Engineer: What is the target, and where is the site?

Analyst: It is an OsmC family protein from Limosilactobacillus. The site spans two helices and nearby loops, mixing hydrophobic side chains with histidines and acidic residues. Every structure and outcome here is computed, with no laboratory measurement behind it.

Engineer: The target sequence is: MGDSEWAIKNQAREHTFMCDTIKSDGQETGPNPVEYLTGAVNSCVTMSAGMVIKSHQLAIKNFHLTTSATTKDLGHSQSIVTKMHLQVAMDTDLSKEEQQSFVDHVLAVSTVYQTVAKAVAMTVTIAE

The starting nanobody, our first baseline, is: EVQLVESGGGLVQAGGSLRLSCVASGITSKPVFMAWYRQPPGNERDWVATIIGSRTNYADSVKGRFTVSRDNAKNTLYLQMNSLEPEDTATYYCWDVQGKIWGQGTLVTVSS

Folding the sequences together gives this model.
């Protein structure tokens, strides 16, 4: 481990990123592992949305996604992520049904989302 | 499972017209977001047209010549192709998010 007791330095090709625990004084050096998991889902879905919008020339702007995770305490110092909720916002004149169909397409082509969905109950809402 | 069956292809002279159909079967919900793609001989699949709800979008190469439409009662997607050119020769596929797989397509050959 790095200089802090729980700080972990990760490297992906030439990129580095820090993982840490949540600290009461707010001095953590990076997101925790569950936050990285939600971040990976967020990133994959957002990139997939951009590709779908471009490839189909859809009139959608300002696609924004917030992903939250729910953990369950299993006892014996064990826990698991059981649920994720994705809140989607976008600027468009598409109807809610059309927006839902667009989101369904985006999720279907999102590799990280589809992988996580095999183990985690996923819910998705489109903001008003 | 969900199946998409394309039909209506054939041999046509340049400047002619064809209407392609795509019938969706095994679906559990109304298809809202559908598209047409084409694969010219020896090439990759190219996007042709999209329909989402009542809205339509077209690749620049087919704008003004092709029209996509849908009959929701029959779960059928149509592509009306007018002013056909030899460059439109391809196998045409429809697509819907529920299918996730490509059908066999329908071959359109435009002779000069």
């Amino acid at each position: 481990m790095g200089d802090s007791e729980w700080a972990i330095k990760n490297q992906a090709r030439e990129h580095t990123f820090m993982c840490d625990t949540i600290k009461s004084d707010g001095q953590e050096t990076g997101p925790n592992p569950v936050e990285y998991l939600t971040g990976a889902v967020n990133s994959c879905v957002t990139m997939s949305a951009g590709m779908v919008i471009k490839s189909h020339q859809l009139a959608i702007k300002n696609f924004h996604l917030t992903t939250s995770a729910t953990t369950k305490d299993l006892g014996h110092s064990q826990s698991i992520v059981t649920k994720m909720h994705l809140q989607v916002a976008m600027d468009t004149d598409l109807s809610k049904e059309e927006q839902q169909s667009f989101v369904d397409h985006v999720l279907a082509v999102s590799t990280v989302y589809q992988t996580v969905a095999k183990a985690v109950a996923m819910t998705v809402t489109i903001a008003e | 499972e969900v199946q998409l069956v394309e039909s209506g292809g054939g041999l046509v002279q340049a400047g002619g017209s064809l209407r392609l159909s795509c019938v969706a079967s095994g679906i559990t919900s109304k298809p809202v977001f559908m598209a047409w793609y084409r694969q010219p001989p020896g090439n990759e699949r190219d996007w042709v047209a999209t329909i989402i709800g009542s809205r339509t979008n077209y690749a620049d190469s087919v704008k003004g010549r092709f029209t996509v439409s849908r009959d929701n009662a029959k779960n059928t997607l149509y592509l009306q192709m007018n002013s056909l050119e030899p460059e439109d020769t391809a196998t045409y596929y429809c697509w819907d998010v529920q299918g996730k797989i490509w059908g066999q397509g329908t071959l359109v050959t435009v002779s000069s």

Numbering is sequential along each chain. The binder's Val32, in CDR1, touches target Glu97, Glu98 and Ser101. Would ordering phenylalanine in place of Val32 give me a better binder?

Analyst: No, an equivalent one is predicted. The ring finds no steady partner, and small gains and losses elsewhere may cancel. Valine stays.

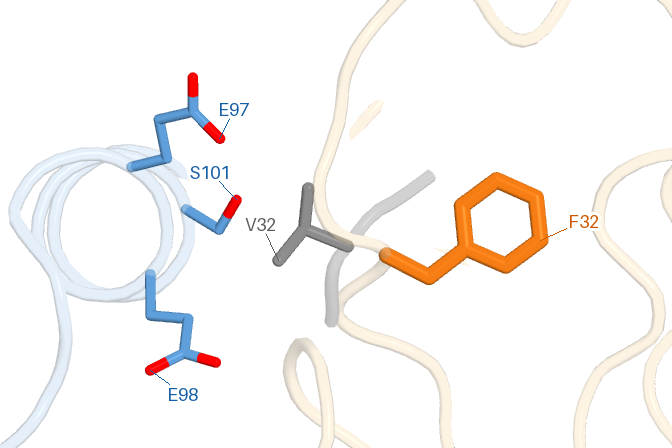
Phenylalanine in place of Val32 near target Glu97, Glu98 and Ser101, with the old side chain gray, the new orange and the target blue. Throughout, dashed lines are the polar contacts of just the one model drawn; the text counts only contacts that most of the models share.

Engineer: Consider leucine in place of Ile52, in CDR2, which touches target Leu94 and Glu98. Does it raise, lower or preserve binding?

Analyst: It raises predicted binding and joins the baseline. Leucine keeps target Leu94 and trades Glu98 for Leu58. Branching farther from the backbone probably helps it fit this hydrophobic patch.

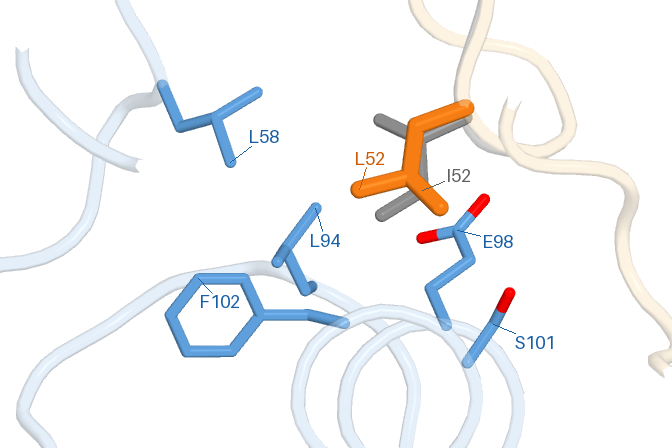
Leucine in place of Ile52, with target Leu58, Leu94 and Glu98.

Engineer: Binder Thr50 hydrogen-bonds to target His56, while binder Arg55 touches target Leu94 and forms salt bridges with Asp93 and Glu98. Does binding get worse or better with aspartate in place of Thr50 and histidine in place of Arg55?

Analyst: Far worse, by prediction, with no reliable placement on the target. Burying a charge or losing the salt bridges could be responsible.

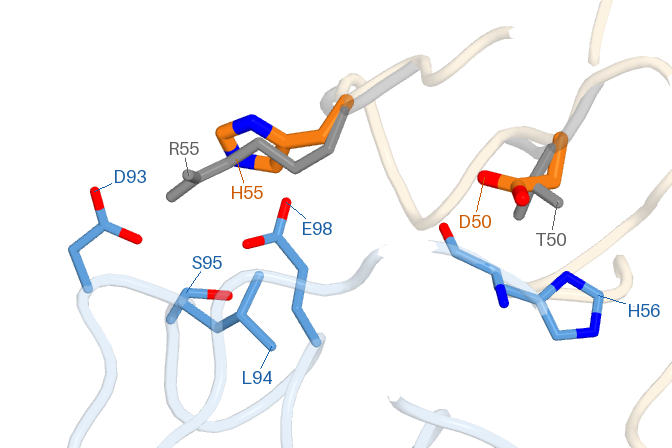
Aspartate in place of Thr50 and histidine in place of Arg55, overlaid on the earlier pose, with target His56, Asp93 and Glu98.

Engineer: Binder Asn57 touches target Gln57, and Lys100 in CDR3 has no steady partner. Is serine in place of Asn57 with methionine in place of Lys100 a gain or a loss?

Analyst: A predicted loss. Serine hydrogen-bonds to the backbone of target His56, and methionine reaches His105 and Ala108. These contacts don't explain the decline, and neither mutation can be singled out.

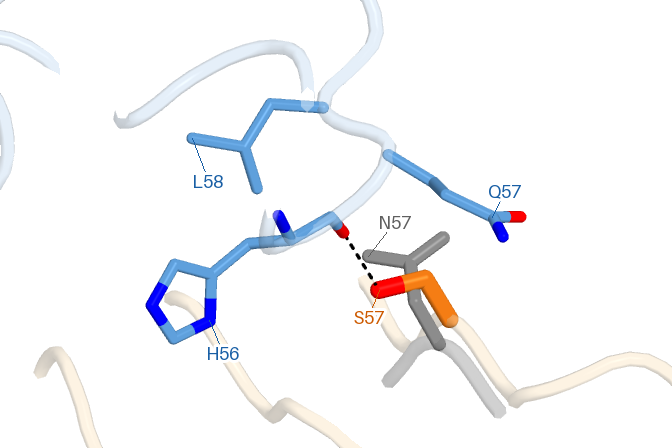
Serine in place of Asn57, with target His56, Gln57 and Leu58.

Engineer: Binder Val97 rests against target His105. If the baseline acquires phenylalanine in place of Val97, which way does binding move?

Analyst: It stays flat in the prediction. The ring adds target His56, but binder Trp95 loses target His105 and binder Leu52 loses target Leu58, suggesting an even trade. Valine stays.

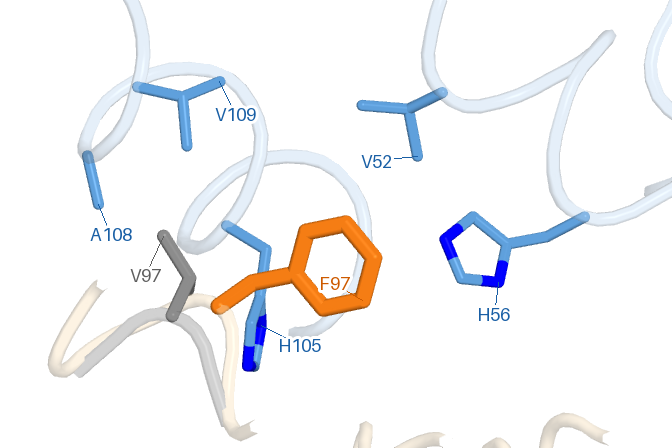
Phenylalanine in place of Val97, with target His56 and His105.

Engineer: Binder Arg55 still pairs with target Asp93 and Glu98. Would ordering tyrosine in place of Arg55 give me a better binder?

Analyst: Yes, a better one is predicted, and it becomes the baseline. Tyrosine lies against target Leu58, Ala59 and Leu94 and hydrogen-bonds to the backbone of Gln57 and Ala59. Binder Asn57 also gains a bond to that Gln57 backbone. A ring with a polar tip apparently outweighs the salt bridges, which water can weaken.

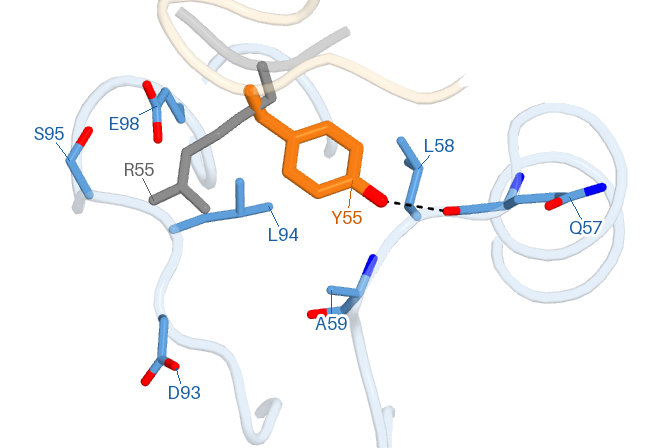
Tyrosine in place of Arg55, with target Gln57, Leu58, Ala59 and Leu94.

Engineer: Binder Phe33 sits among target Val52, His56, Leu58, Phe102 and His105. Consider tryptophan in place of Phe33, with aspartate in place of the loop-binding Tyr55. Is binding raised, lowered or preserved?

Analyst: Predicted binding falls sharply. Tryptophan keeps those partners and adds target Ser101, but aspartate retains only Leu94. Losing tyrosine's hold is a plausible cause, though tryptophan may contribute.

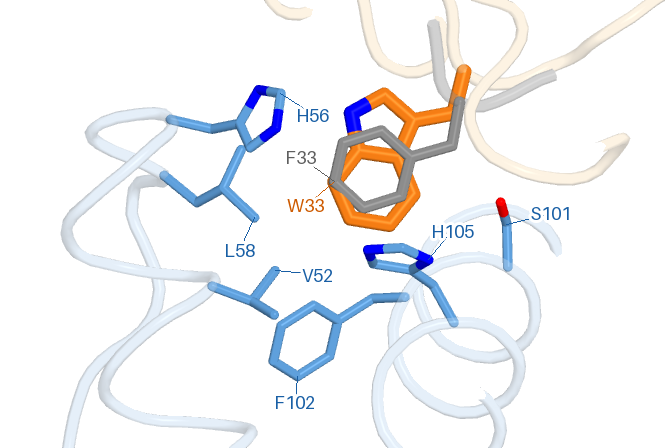
Tryptophan in place of Phe33, with target Val52, His56, Phe102 and His105.

Engineer: Is binding worse or better with isoleucine in place of Tyr55, which bonds to the target backbone, plus phenylalanine in place of Val97, beside target His105?

Analyst: Much worse is expected, with no dependable pose. The phenylalanine alone is neutral on an earlier baseline, so suspicion falls on isoleucine, which lacks both ring and hydroxyl.

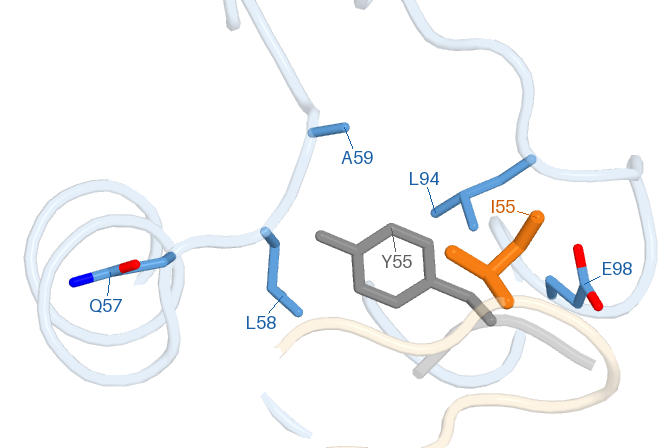
Isoleucine in place of Tyr55, with target Gln57, Leu58, Ala59 and Leu94.

Engineer: Binder Asn57 now bonds to the backbone of target Gln57. Is histidine in place of Asn57 a gain or a loss?

Analyst: A large predicted loss, leaving the docking uncertain. A rigid ring may not fit so close to the target's backbone.

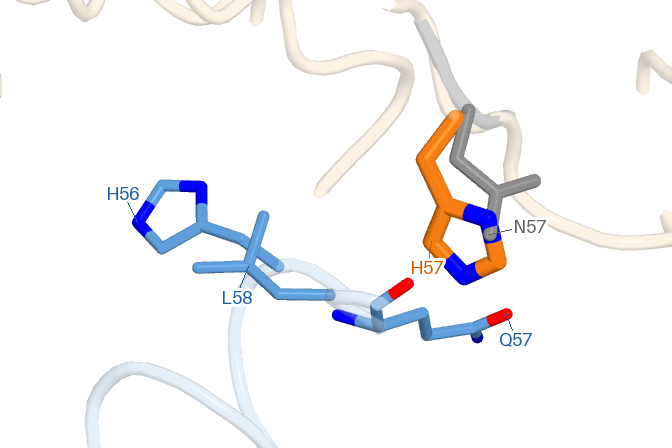
Histidine in place of Asn57, overlaid on the earlier pose, with target His56, Gln57 and Leu58.

Engineer: Binder Phe33 touches both target helices. Where does binding move with isoleucine in place of Phe33?

Analyst: Steeply downward in the prediction, and no convincing complex forms. Hydrophobicity alone seems insufficient: a broad ring probably suits the space between target His56, Phe102 and His105.

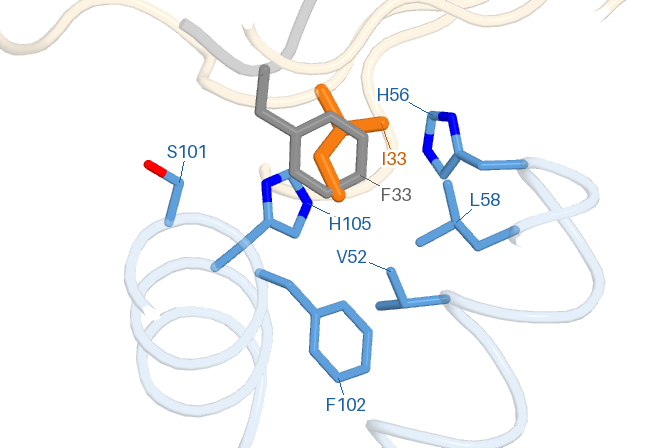
Isoleucine in place of Phe33, with target His56, Phe102 and His105.

Engineer: Binder Val32 now only grazes target Ser101, and Asn57 bonds to the backbone of target Gln57. Would ordering isoleucine in place of Val32 with serine in place of Asn57 give me a better binder?

Analyst: Yes, by prediction, and both enter the baseline. Isoleucine reaches target Glu97, Glu98 and Ser101, while serine bonds to the His56 backbone and touches Gln57. Binder Pro31 loses its contacts, but Leu52 regains target Leu58. Serine also appears in an earlier loss, so its value may depend on context, and neither mutation earns sole credit.

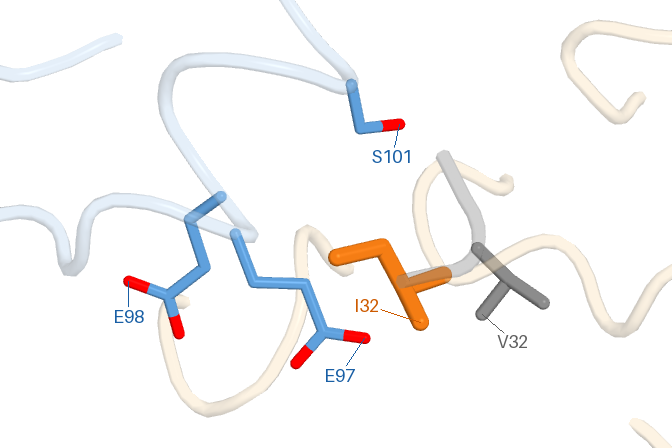
Isoleucine in place of Val32, with target Glu97, Glu98 and Ser101.

Engineer: Consider asparagine in place of Gln98, a binder CDR3 residue with no steady partner. What happens to binding?

Analyst: Predicted binding is preserved. Asparagine hydrogen-bonds to target Ser101 and the His105 backbone, but binder Trp95 loses target His56 and His105, perhaps offsetting that. Glutamine stays.

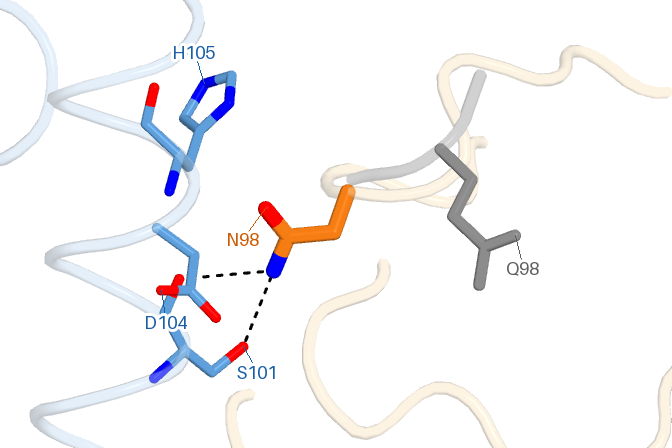
Asparagine in place of Gln98, with target Ser101, Asp104 and His105.

Engineer: Binder Tyr55 and Ser57 both bond to the target backbone. Is binding worse or better with arginine in place of Tyr55 and threonine in place of Ser57?

Analyst: Worse, the prediction says. Threonine keeps serine's contacts, while arginine touches target Leu94 and pairs with Asp93. That salt bridge probably cannot replace tyrosine's bonds, though threonine may share the blame.

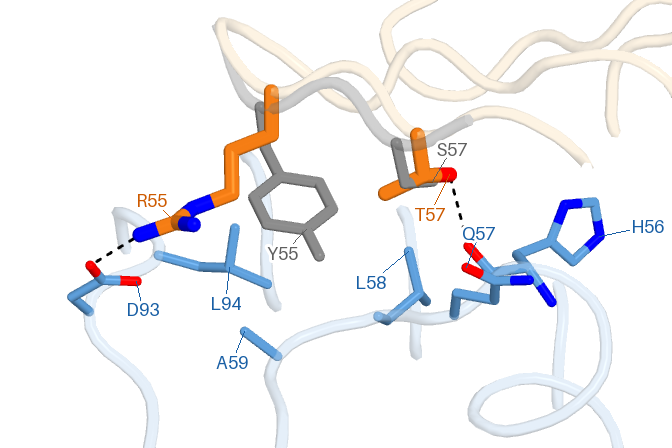
Arginine in place of Tyr55 and threonine in place of Ser57, with target His56, Gln57, Asp93 and Leu94.

Engineer: Binder Gly53 brushes target Glu98, and Tyr55 covers target Leu58, Ala59 and Leu94. Is serine in place of Gly53 with leucine in place of Tyr55 a gain or a loss?

Analyst: A heavy predicted loss, without a trustworthy pose. Leucine lacks tyrosine's hydroxyl, and replacing glycine may strain the CDR2 turn. Either could be enough.

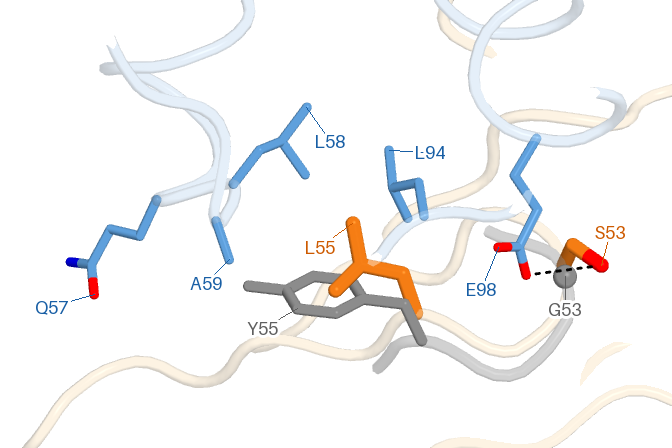
Serine in place of Gly53 and leucine in place of Tyr55, with target Leu58, Ala59, Leu94 and Glu98.

Engineer: Binder Leu52 touches target Leu58, Leu94 and Glu98, and Ser57 bonds to the backbone of target His56. Which way does binding move with tyrosine in place of Leu52 and glycine in place of Ser57?

Analyst: Far downward, as modelled, with no credible placement. Tyrosine may overfill the patch, while glycine removes a hydroxyl and may loosen the loop.

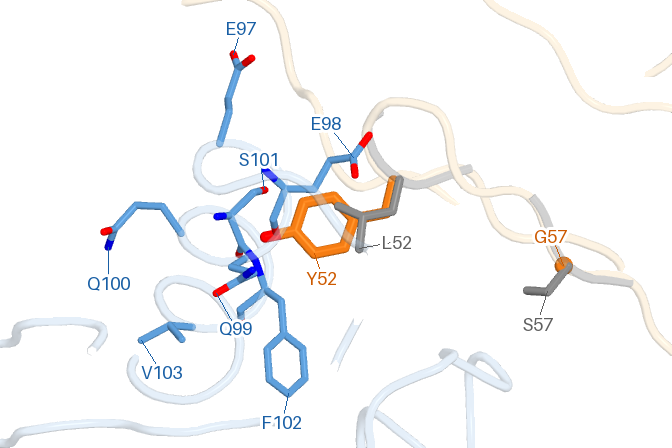
Tyrosine in place of Leu52 and glycine in place of Ser57, overlaid on the earlier pose, with target Glu98, Ser101 and Phe102.

Engineer: Binder Ser54 hydrogen-bonds to target Glu98 through backbone and side chain, and Ser57 holds the backbone of target His56. Would ordering threonine in place of both Ser54 and Ser57 give me a better binder?

Analyst: No, a much worse one is predicted. Binder Thr57 keeps its contacts, but Thr54 retains only the backbone bond, and Tyr55 loses its bond to target Gln57. The added methyl groups may disturb a closely fitted loop.

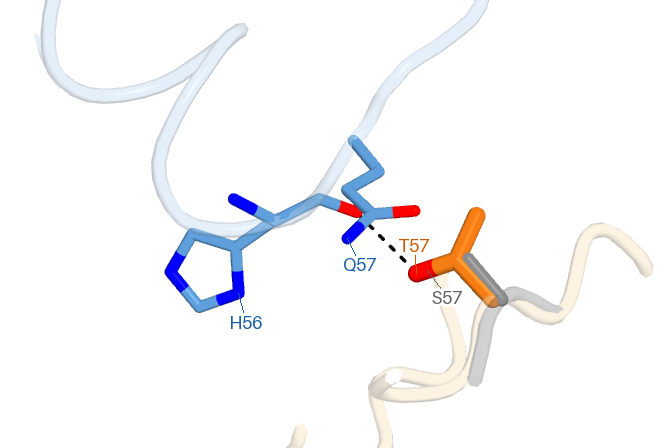
Threonine in place of Ser57, with target His56 and Gln57.

Engineer: Consider tyrosine in place of Gly53, next to target Glu98, with arginine in place of Ser57, against target His56 and Gln57. Is binding raised, lowered or preserved?

Analyst: Predicted binding drops greatly, and the pose becomes unreliable. Both mutations add considerable bulk, so crowding at either position is plausible.

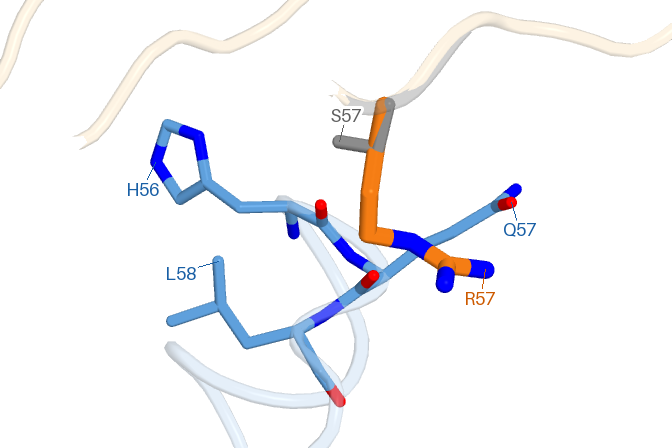
Arginine in place of Ser57, overlaid on the earlier pose, with target His56, Gln57 and Leu58.

Engineer: Binder Gly99, in CDR3, has no steady partner. Is binding worse or better with arginine in place of Gly99?

Analyst: Neither, by prediction. Arginine finds no partner either, and binder Trp95 loses the target histidines at little apparent cost. Glycine stays.

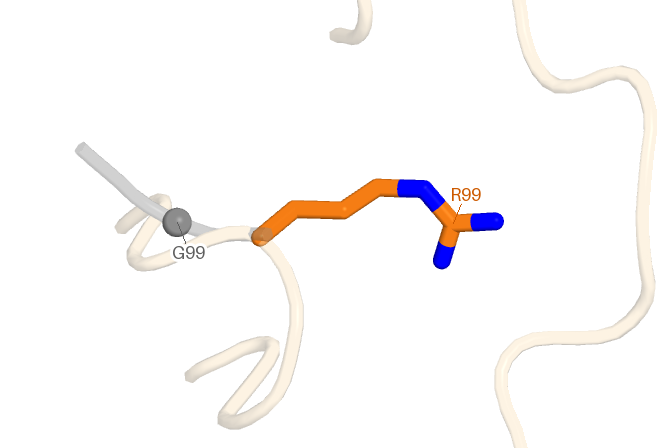
Arginine in place of Gly99, with no target residue close enough to draw.

Engineer: Binder Ser54 bonds to target Glu98, and Tyr55 to the backbone of target Gln57 and Ala59. Is threonine in place of Ser54 with arginine in place of Tyr55 a gain or a loss?

Analyst: A large predicted loss. Threonine lacks the side-chain bond to target Glu98, and arginine keeps Leu94 but trades its backbone bonds for a salt bridge with Asp93. Both mutants carrying Thr54 fare very poorly, which implicates it without isolating it.

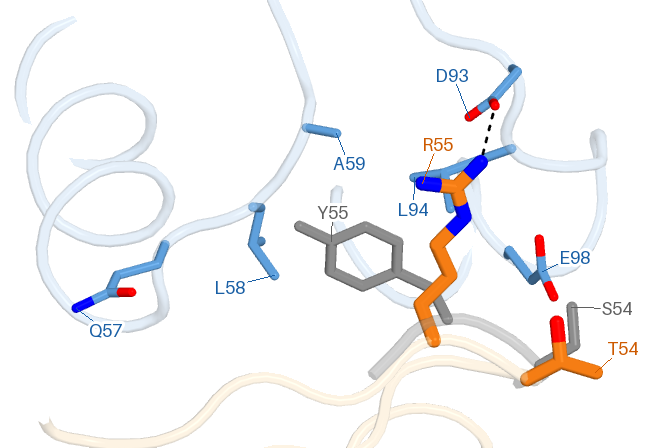
Threonine in place of Ser54 and arginine in place of Tyr55, with target Gln57, Ala59, Asp93 and Glu98.

Engineer: Which design is best overall?

Analyst: The baseline carrying Ile32, Leu52, Tyr55 and Ser57, which has a confidently modelled interface and is predicted to bind far better than the start: EVQLVESGGGLVQAGGSLRLSCVASGITSKPIFMAWYRQPPGNERDWVATILGSYTSYADSVKGRFTVSRDNAKNTLYLQMNSLEPEDTATYYCWDVQGKIWGQGTLVTVSS

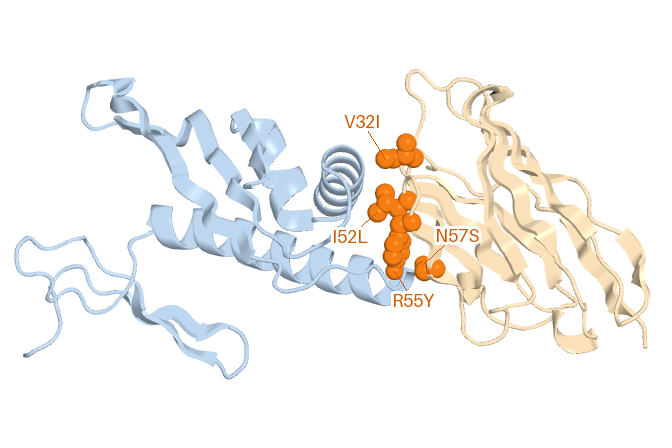
The final complex, with the target pale blue, the binder pale orange and the changed side chains as orange spheres.

Engineer: What does this target want from a binder?

Analyst: The predictions favor an aromatic ring at binder position 33, among target Val52, His56, Phe102 and His105. In CDR2 they favor leucine at 52 against target Leu58 and Leu94, and tyrosine at 55, combining hydrophobic contact with backbone hydrogen bonds. Small polar side chains at binder positions 50, 54 and 57 bond to target His56 and Glu98, while isoleucine at 32 and the framework's Trp47 extend the contact.

They disfavor isoleucine at binder position 33, histidine at 57 and giving up Tyr55. Paired mutations also caution against aspartate at 50, a ring at 52, threonine at 54 and replacing Gly53. CDR3 tolerates changes at 97 through 99, but its added contacts bring no predicted gain.